# Nanobody substitutions against a Dubosiella regulator

The target is a BlaI/MecI/CopY family transcriptional regulator from Dubosiella, or possibly one domain of it.

Target sequence: MKILTGREFEVMKVIWDANKSLSAGEIQNKLPDLSIYSVQQVLRKLLKDGFVYIEKSKIQVKALTRFFAPVIKESDYVHSFISPQSSFEIASWLIQETQDKEAIQRIEKLIREKKKEWESLDE

Starting nanobody: QVQLVESGGGSVQAGGSLRLSCAASGSTSSIKTYGWFRQAPGKEREGVAALLIEPGLTYYANSVKGRFTVSLDNAKNTVYLQMNSLKPEDTALYYCAASRRTFVDTLTVSNYAYWGQGTQVTVSA

This is the structural model for those sequences.
């Protein structure tokens, strides 16, 4: 998987943090140090490299406006570069620091499913 | 552990159609990506089509765009490759592959951890 440049990562981070697809203008509003032209160039490259896709298009202000969504999740990107040991350390930190009871319940379910899988292998 | 079993291969004349199936079993709920690959004699295995379950995107090699369609029946854990307008150059051993990860380079062999044994497709002139 290609490594994102600093500007590409900044754009992707805005997109990953959003709960919806974003236009270039909406992305630029979150990155005031970049011009709209720079954001559009970064988006063109991210689209070519397969990190984003155009989820929808609509006419806004008498022009076609494209809305971009991520192809992969941030977790998929990070996971491709992080060692198993680092992944364990991050998971441990998350468990120790989270205040989200629902997240802990989801993790507990994954652990139970994994133990069940190992039980069938140890036969 | 994920097991993949392909079926639906066979012989067909050029211009014909075939539908390949890939039944996935085992820990299938963790699969995020399915791919179809093919290998002709004397050539390297190449990506044909891929499906990212979330967000539901499909990808195709340029040589098959418009002729092949990948789809998933999630209830049956079965991936299909509908192959239309077949050409002799489509002759190959076709493999189903799966990954528990999602990638931007979806047609790259090394991204897939689970593989079927393959099903032969032969297209005669």
């Amino acid at each position: 998987m290609k490594i994102l440049t600093g500007r590409e990562f900044e754009v992707m981070k805005v997109i990953w943090d959003a709960n919806k697809s974003l236009s270039a203008g909406e992305i630029q509003n979150k990155l005031p140090d970049l011009s709209i032209y720079s954001v559009q160039q970064v988006l063109r490259k991210l689209l070519k490299d397969g990190f984003v896709y155009i989820e929808k298009s609509k006419i806004q202000v008498k022009a076609l406006t494209r809305f971009f969504a991520p192809v992969i999740k941030e977790s998929d990107y990070v996971h491709s570069f992080i060692s198993p040991q680092s992944s364990f350390e991050i998971a441990s930190w998350l468990i120790q620091e989270t205040q989200d009871k629902e997240a802990i319940q989801r993790i507990e379910k994954l652990i139970r499913e994994k133990k069940k899988e190992w039980e069938s292998l140890d036969e | 552990q994920v097991q993949l079993v392909e079926s639906g291969g066979g012989s067909v004349q050029a211009g014909g159609s075939l539908r390949l199936s890939c039944a996935a079993s085992g820990s299938t709920s963790s699969i995020k990506t399915y791919g179809w690959f093919r290998q002709a004699p004397g050539k390297e295995r190449e990506g044909v089509a891929a499906l990212l379950i979330e967000p539901g995107l499909t990808y195709y090699a340029n040589s098959v765009k418009g002729r092949f369609t990948v789809s998933l029946d999630n209830a049956k854990n079965t991936v299909y490759l509908q192959m239309n307008s077949l050409k002799p150059e489509d002759t190959a051993l076709y493999y189903c592959a799966a990954s528990r990860r999602t990638f931007v380079d979806t047609l790259t062999v090394s991204n897939y951890a689970y593989w079927g044994q393959g099903t032969q497709v032969t297209v005669s002139a």

The target's site combines loop residues M1, G50, F51, V71, I72 and K73, strand residue Y53, and helix residues D49, D76, H79 and E117. Numbering is sequential along each chain and follows no antibody scheme.

None of these nanobodies has been made or assayed, so all structures and binding effects are predictions. Each variant is compared with the reference, the best design so far, initially the starting nanobody. Substitutions are always in the binder.

## L57R and V104I

Q: What happens with L57R in CDR2 and V104I in CDR3?

A: Predicted affinity is lower. In the reference, L57 rests against target Y53 and V71, and V104 against G50, F51 and I72. The variant has no reliable pose. Arginine may suit its largely nonpolar surroundings poorly, but the two substitutions cannot be separated here.

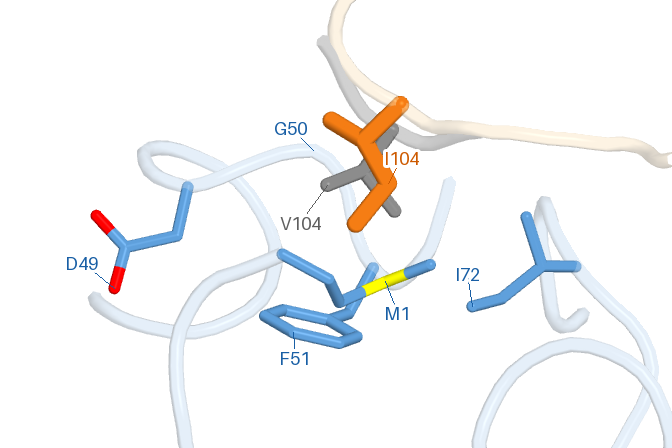
V104I beside target M1, G50, F51 and I72, with the old side chain gray, the new one orange and target residues blue. These views use one predicted model apiece and draw its polar contacts as dashes; only those that persist from model to model count as bonds in the text.

## E54K

Q: How does the CDR2 charge reversal E54K fare?

A: The variant is predicted to bind more weakly. E54 forms a salt bridge with target K73, which lysine cannot do. Repulsion is possible, though the new binding geometry is too uncertain to show it.

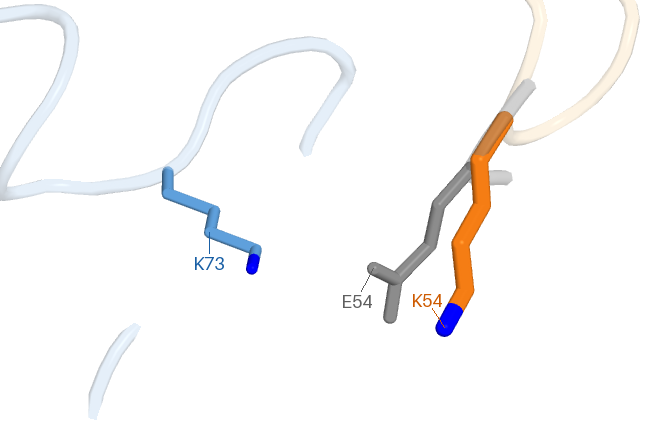
E54K and target K73.

## S27G

Q: Does S27G in CDR1 matter?

A: Predicted affinity is about the same, and the reference stays. Serine only grazes target E117 and glycine makes no consistent contact, so this side chain probably contributes little.

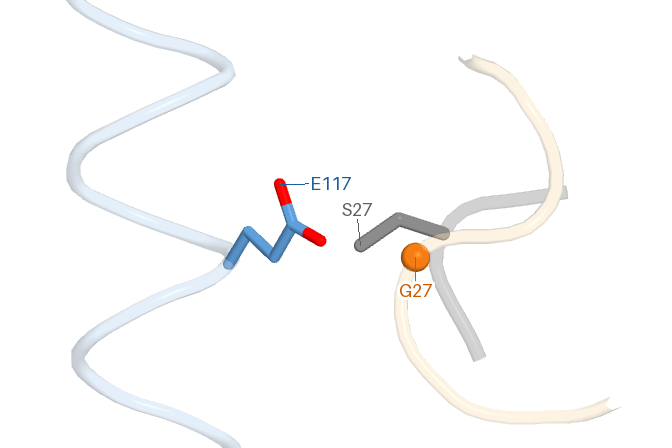
S27G and target E117.

## E54L

Q: What does E54L do in CDR2?

A: Predicted affinity is much lower, with no dependable pose. Leucine cannot replace the salt bridge to target K73. Since it fares worse than lysine, repulsion alone cannot explain this position, which may need a polar side chain.

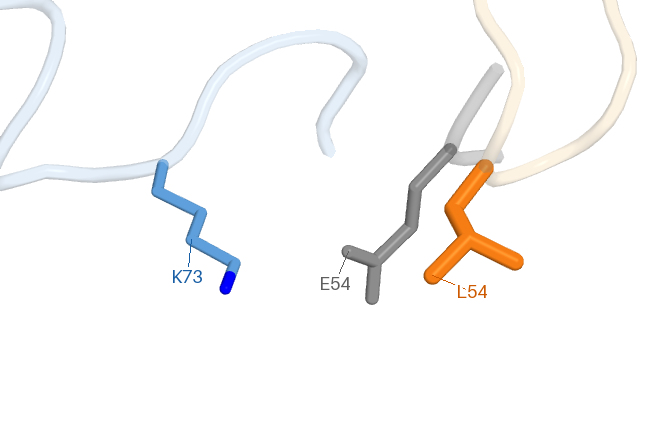
E54L and target K73.

## L57S

Q: How does L57S in CDR2 affect binding?

A: This variant is predicted to bind far more weakly, and its placement is uncertain. Small, polar serine probably cannot cover target Y53 and V71 as leucine does.

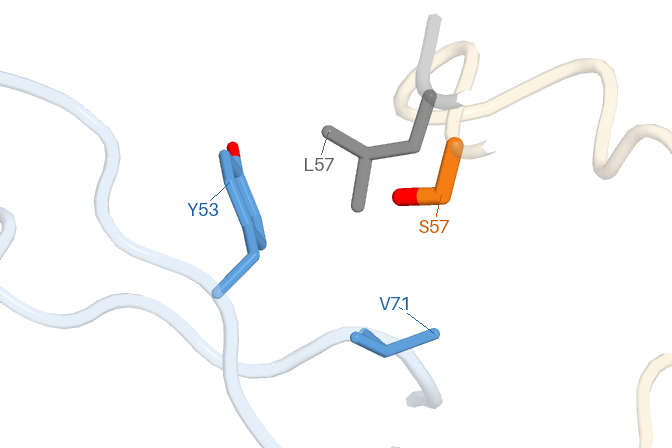
L57S with target Y53 and V71.

## L57A

Q: And L57A at the same position?

A: Predicted affinity is again much lower, without a trustworthy pose. Alanine is nonpolar but short, which suggests that leucine's reach toward target Y53 and V71 matters as well as its hydrophobicity.

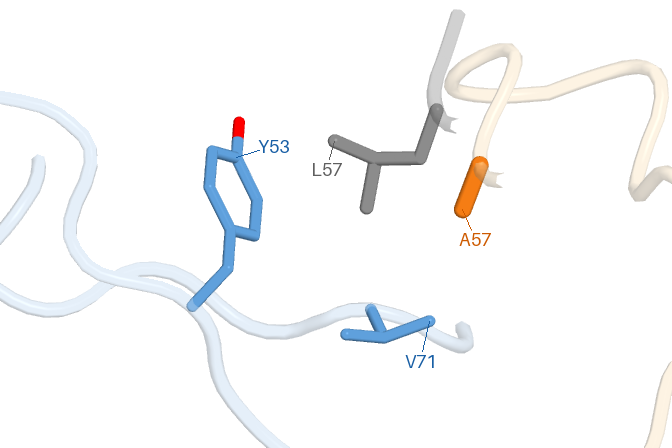
L57A with target Y53 and V71.

## V104P

Q: What follows from V104P in CDR3?

A: Predicted affinity is essentially unchanged. Proline keeps valine's contacts with target G50, F51 and I72 and adds M1. Binder T102 gains hydrogen bonds with K73 and D76, and binder Q1 packs against E117. The patch seems to accept another compact nonpolar residue, but the extra contacts bring no clear benefit and the reference stays.

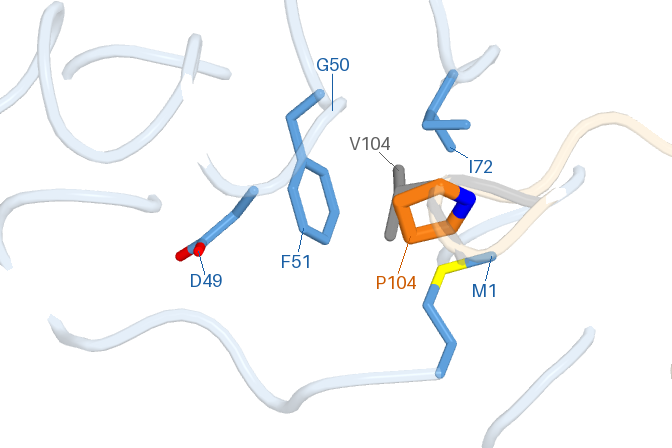
V104P with target M1, G50, F51 and I72.

## L52I

Q: What is the effect of L52I in CDR2?

A: The nanobody is predicted to bind more weakly. Either isomer only brushes target V71, but contacts shift elsewhere. Binder E54 loses its salt bridge with K73, and binder K32 approaches that same positive residue. Binder T102 trades I72 packing for a hydrogen bond to D76, while Q1 gains packing on E117. Isoleucine's branching near the backbone may reposition the loops.

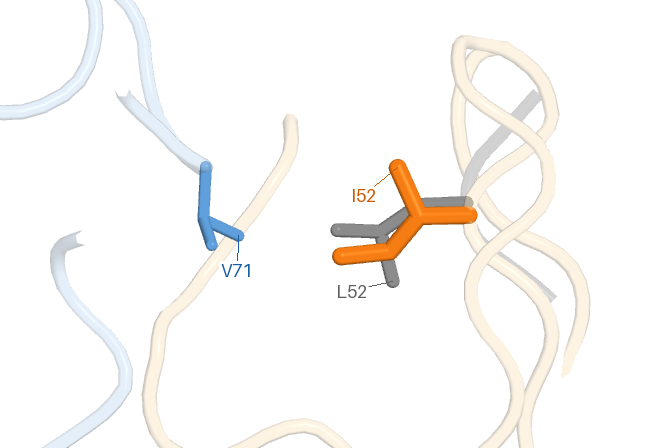
L52I and target V71.

## T102S and F103L

Q: How do T102S and F103L fare together in CDR3?

A: Predicted affinity is lower, and no reliable pose emerges. In the reference, T102 lies against target I72, while F103 lightly touches M1 and I72. Both replacements are smaller and may weaken packing, but neither is tested alone.

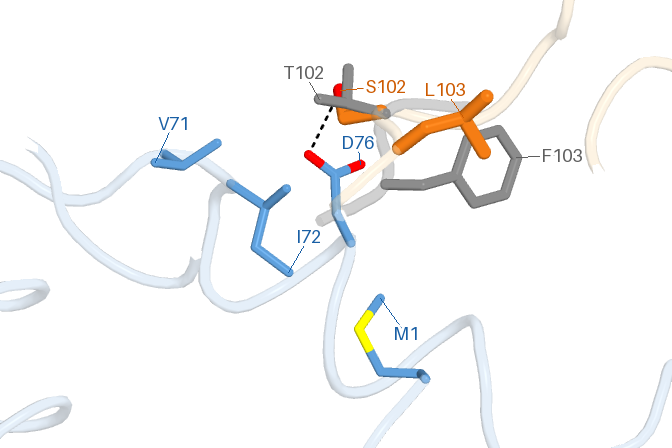
T102S and F103L with target M1, V71, I72 and D76.

## L57M and D105G

Q: What about L57M in CDR2 with D105G in CDR3?

A: The pair is predicted to bind much more weakly, with no well-defined pose. Flexible methionine may fit target Y53 and V71 less well than leucine. D105 has no consistent target contact, but glycine could loosen CDR3, so either substitution may be responsible.

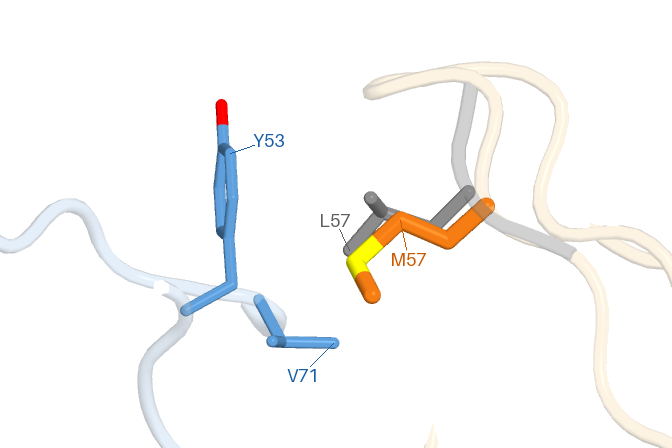
L57M with target Y53 and V71.

## T102R

Q: What does T102R change in CDR3?

A: Predicted affinity is higher, and this variant becomes the reference. Arginine keeps threonine's contact with target I72 and adds packing and a salt bridge with D76. Its long chain and charged tip seem to suit this mixed surface, despite the nearby positive K73. The gain comes even though the salt bridges from binder K32 to D76 and binder E54 to K73 disappear, so the latter bridge alone cannot explain the sensitivity of position 54.

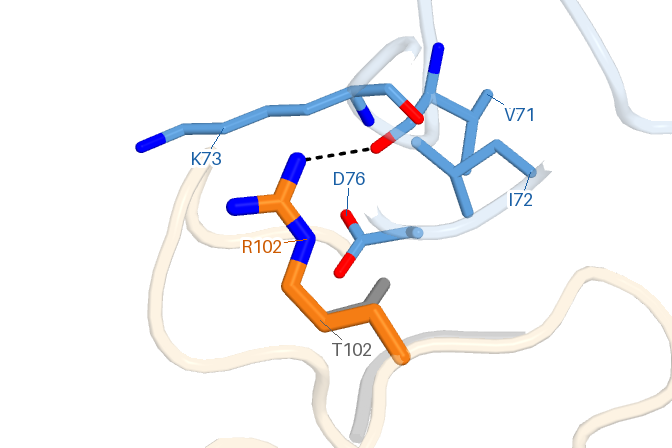
T102R with target V71, I72, K73 and D76.

## R102L

Q: How does R102L compare at that position?

A: This variant is predicted to bind more weakly. Leucine still packs against target I72 and D76 and avoids the like charge of K73, but cannot form arginine's salt bridge. Binder K32 pairs with D76 again, and binder Q1 loses its backbone hydrogen bond to E117. Packing alone appears not to match what arginine offers.

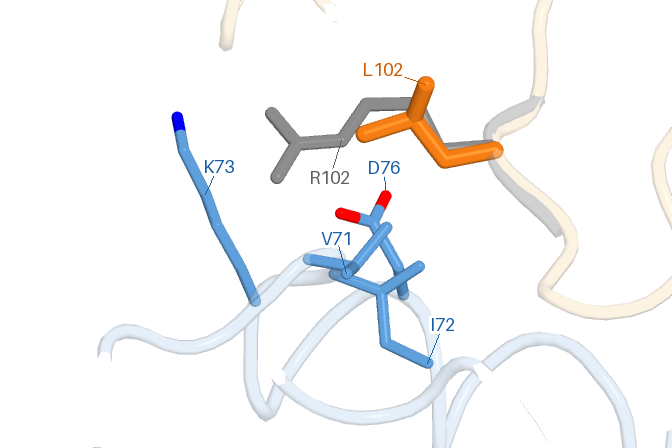
R102L with target V71, I72, K73 and D76.

## P55E

Q: What comes of P55E in CDR2?

A: Predicted affinity is much lower. Proline sits against target Y53, whereas glutamate loses that contact and only grazes V71. A long, charged side chain is probably a poor partner for this aromatic surface.

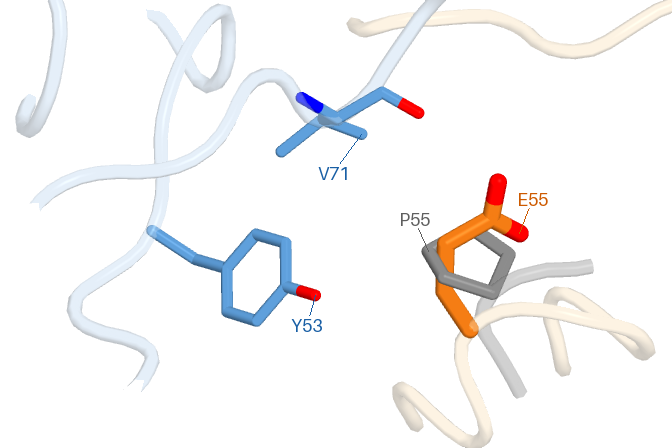
P55E with target Y53 and V71.

## P55S and V104I

Q: How does P55S in CDR2 perform with V104I in CDR3?

A: The variant is predicted to bind more tightly, and both substitutions enter the reference. Serine keeps the contact with target Y53, and the larger isoleucine may fill the G50, F51 and I72 patch better. Binder E54 regains its K73 salt bridge and Q1 packs against E117, while R102 leaves I72. Neither substitution can take sole credit, but the result points toward L57R as the liability in the earlier V104I pairing.

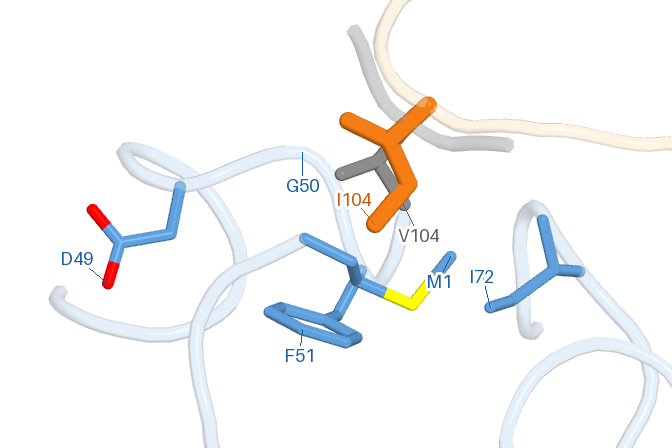
V104I with target M1, G50, F51 and I72.

## L57T

Q: What does L57T do to CDR2 in this background?

A: Predicted affinity is far lower, and the pose becomes unreliable. Threonine is branched, but shorter and more polar than leucine. Like serine and alanine, it probably covers too little of target Y53 and V71.

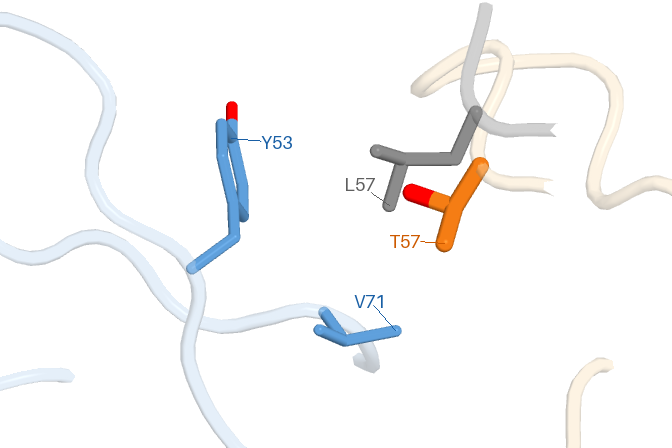
L57T with target Y53 and V71.

## K32D

Q: How does the CDR1 charge reversal K32D fare?

A: Predicted affinity is higher, making this the new reference. K32 has no consistent target contact by this stage, whereas aspartate forms a salt bridge with target K73, taking over from binder E54. Binder R102 returns to I72 and exchanges its packing and salt bridge with D76 for a backbone hydrogen bond. Placing an acid near K73 plausibly drives the gain, and arginine's own salt bridge appears dispensable here.

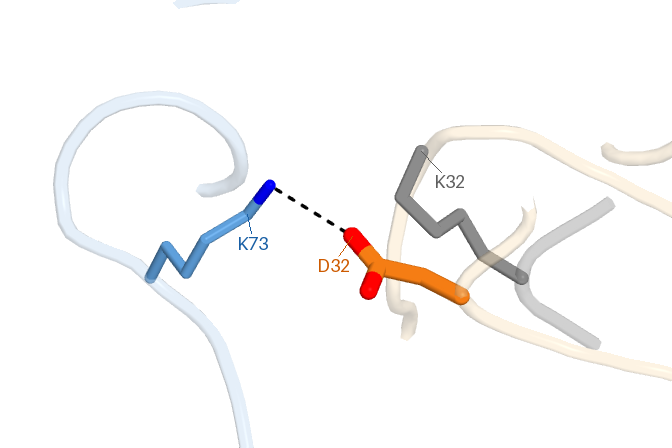
K32D and target K73.

## S55P and R101F

Q: What results from S55P in CDR2 with R101F in CDR3?

A: Predicted affinity is about level, so the reference stays. Proline touches target Y53, as serine does. Phenylalanine keeps arginine's packing against H79 and adds D76, but loses the hydrogen bond to H79. Binder R102 gains D76 packing and a hydrogen bond to the V71 backbone, while binder D32 nears the like-charged D76. These changes may cancel.

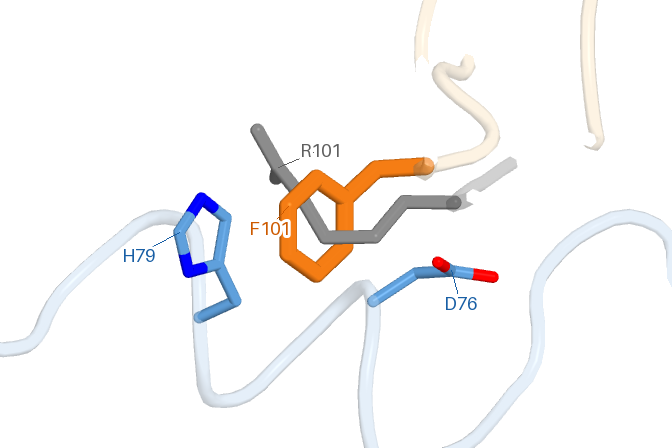
R101F with target D76 and H79.

## R101F

Q: What does R101F do alone?

A: It is predicted to bind more weakly. Phenylalanine packs against target H79 but cannot hydrogen-bond to it. Binder D32 again approaches D76, and R102 gains packing there. The lost bond and the neighbouring acids may explain the drop. By comparison, S55P appears to offset this cost in the previous variant.

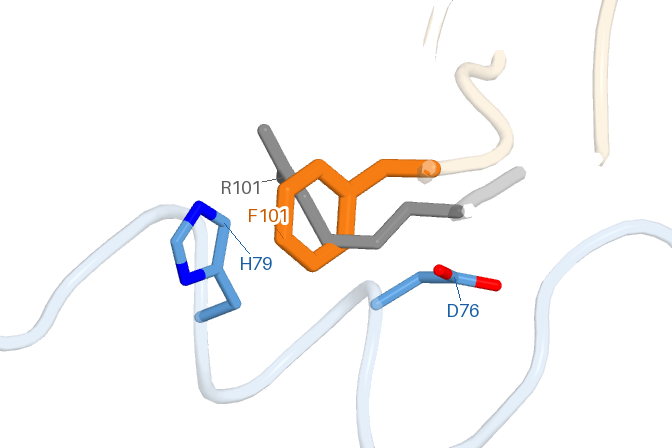
R101F with target D76 and H79.

## The resulting design and its interface

The best design overall carries K32D, P55S, T102R and V104I. Its predicted affinity is much higher than the starting nanobody's, and its modelled interface is moderately confident.

Final nanobody: QVQLVESGGGSVQAGGSLRLSCAASGSTSSIDTYGWFRQAPGKEREGVAALLIESGLTYYANSVKGRFTVSLDNAKNTVYLQMNSLKPEDTALYYCAASRRRFIDTLTVSNYAYWGQGTQVTVSA

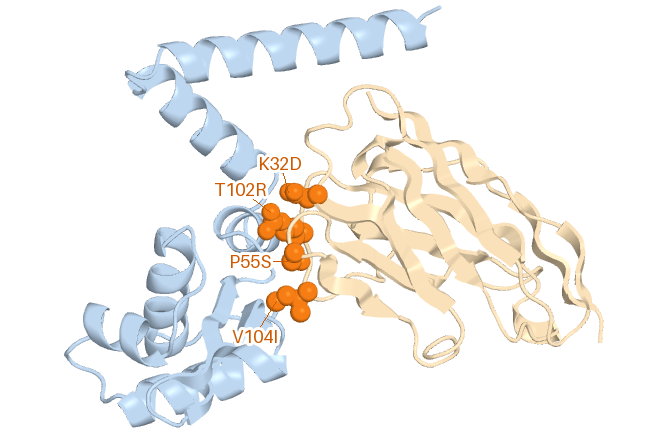
The final complex, with the target pale blue, the binder pale orange and side chains that differ from the start as orange spheres.

Against target Y53 and V71, the predictions favor leucine at binder position 57 and a compact residue, serine or proline, at 55. For the patch formed by M1, G50, F51 and I72, they favor a nonpolar side chain at 104, with isoleucine in the best design.

Along the polar part of the site, they favor aspartate at 32 facing target K73, and glutamate retained at 54 even without its salt bridge. Arginine is preferred at 102, spanning I72, K73 and D76, and at 101, where it packs against and hydrogen-bonds to H79.

The predictions argue against short or polar residues at 57, glutamate at 55, lysine or leucine at 54, isoleucine at 52, leucine at 102 and phenylalanine alone at 101.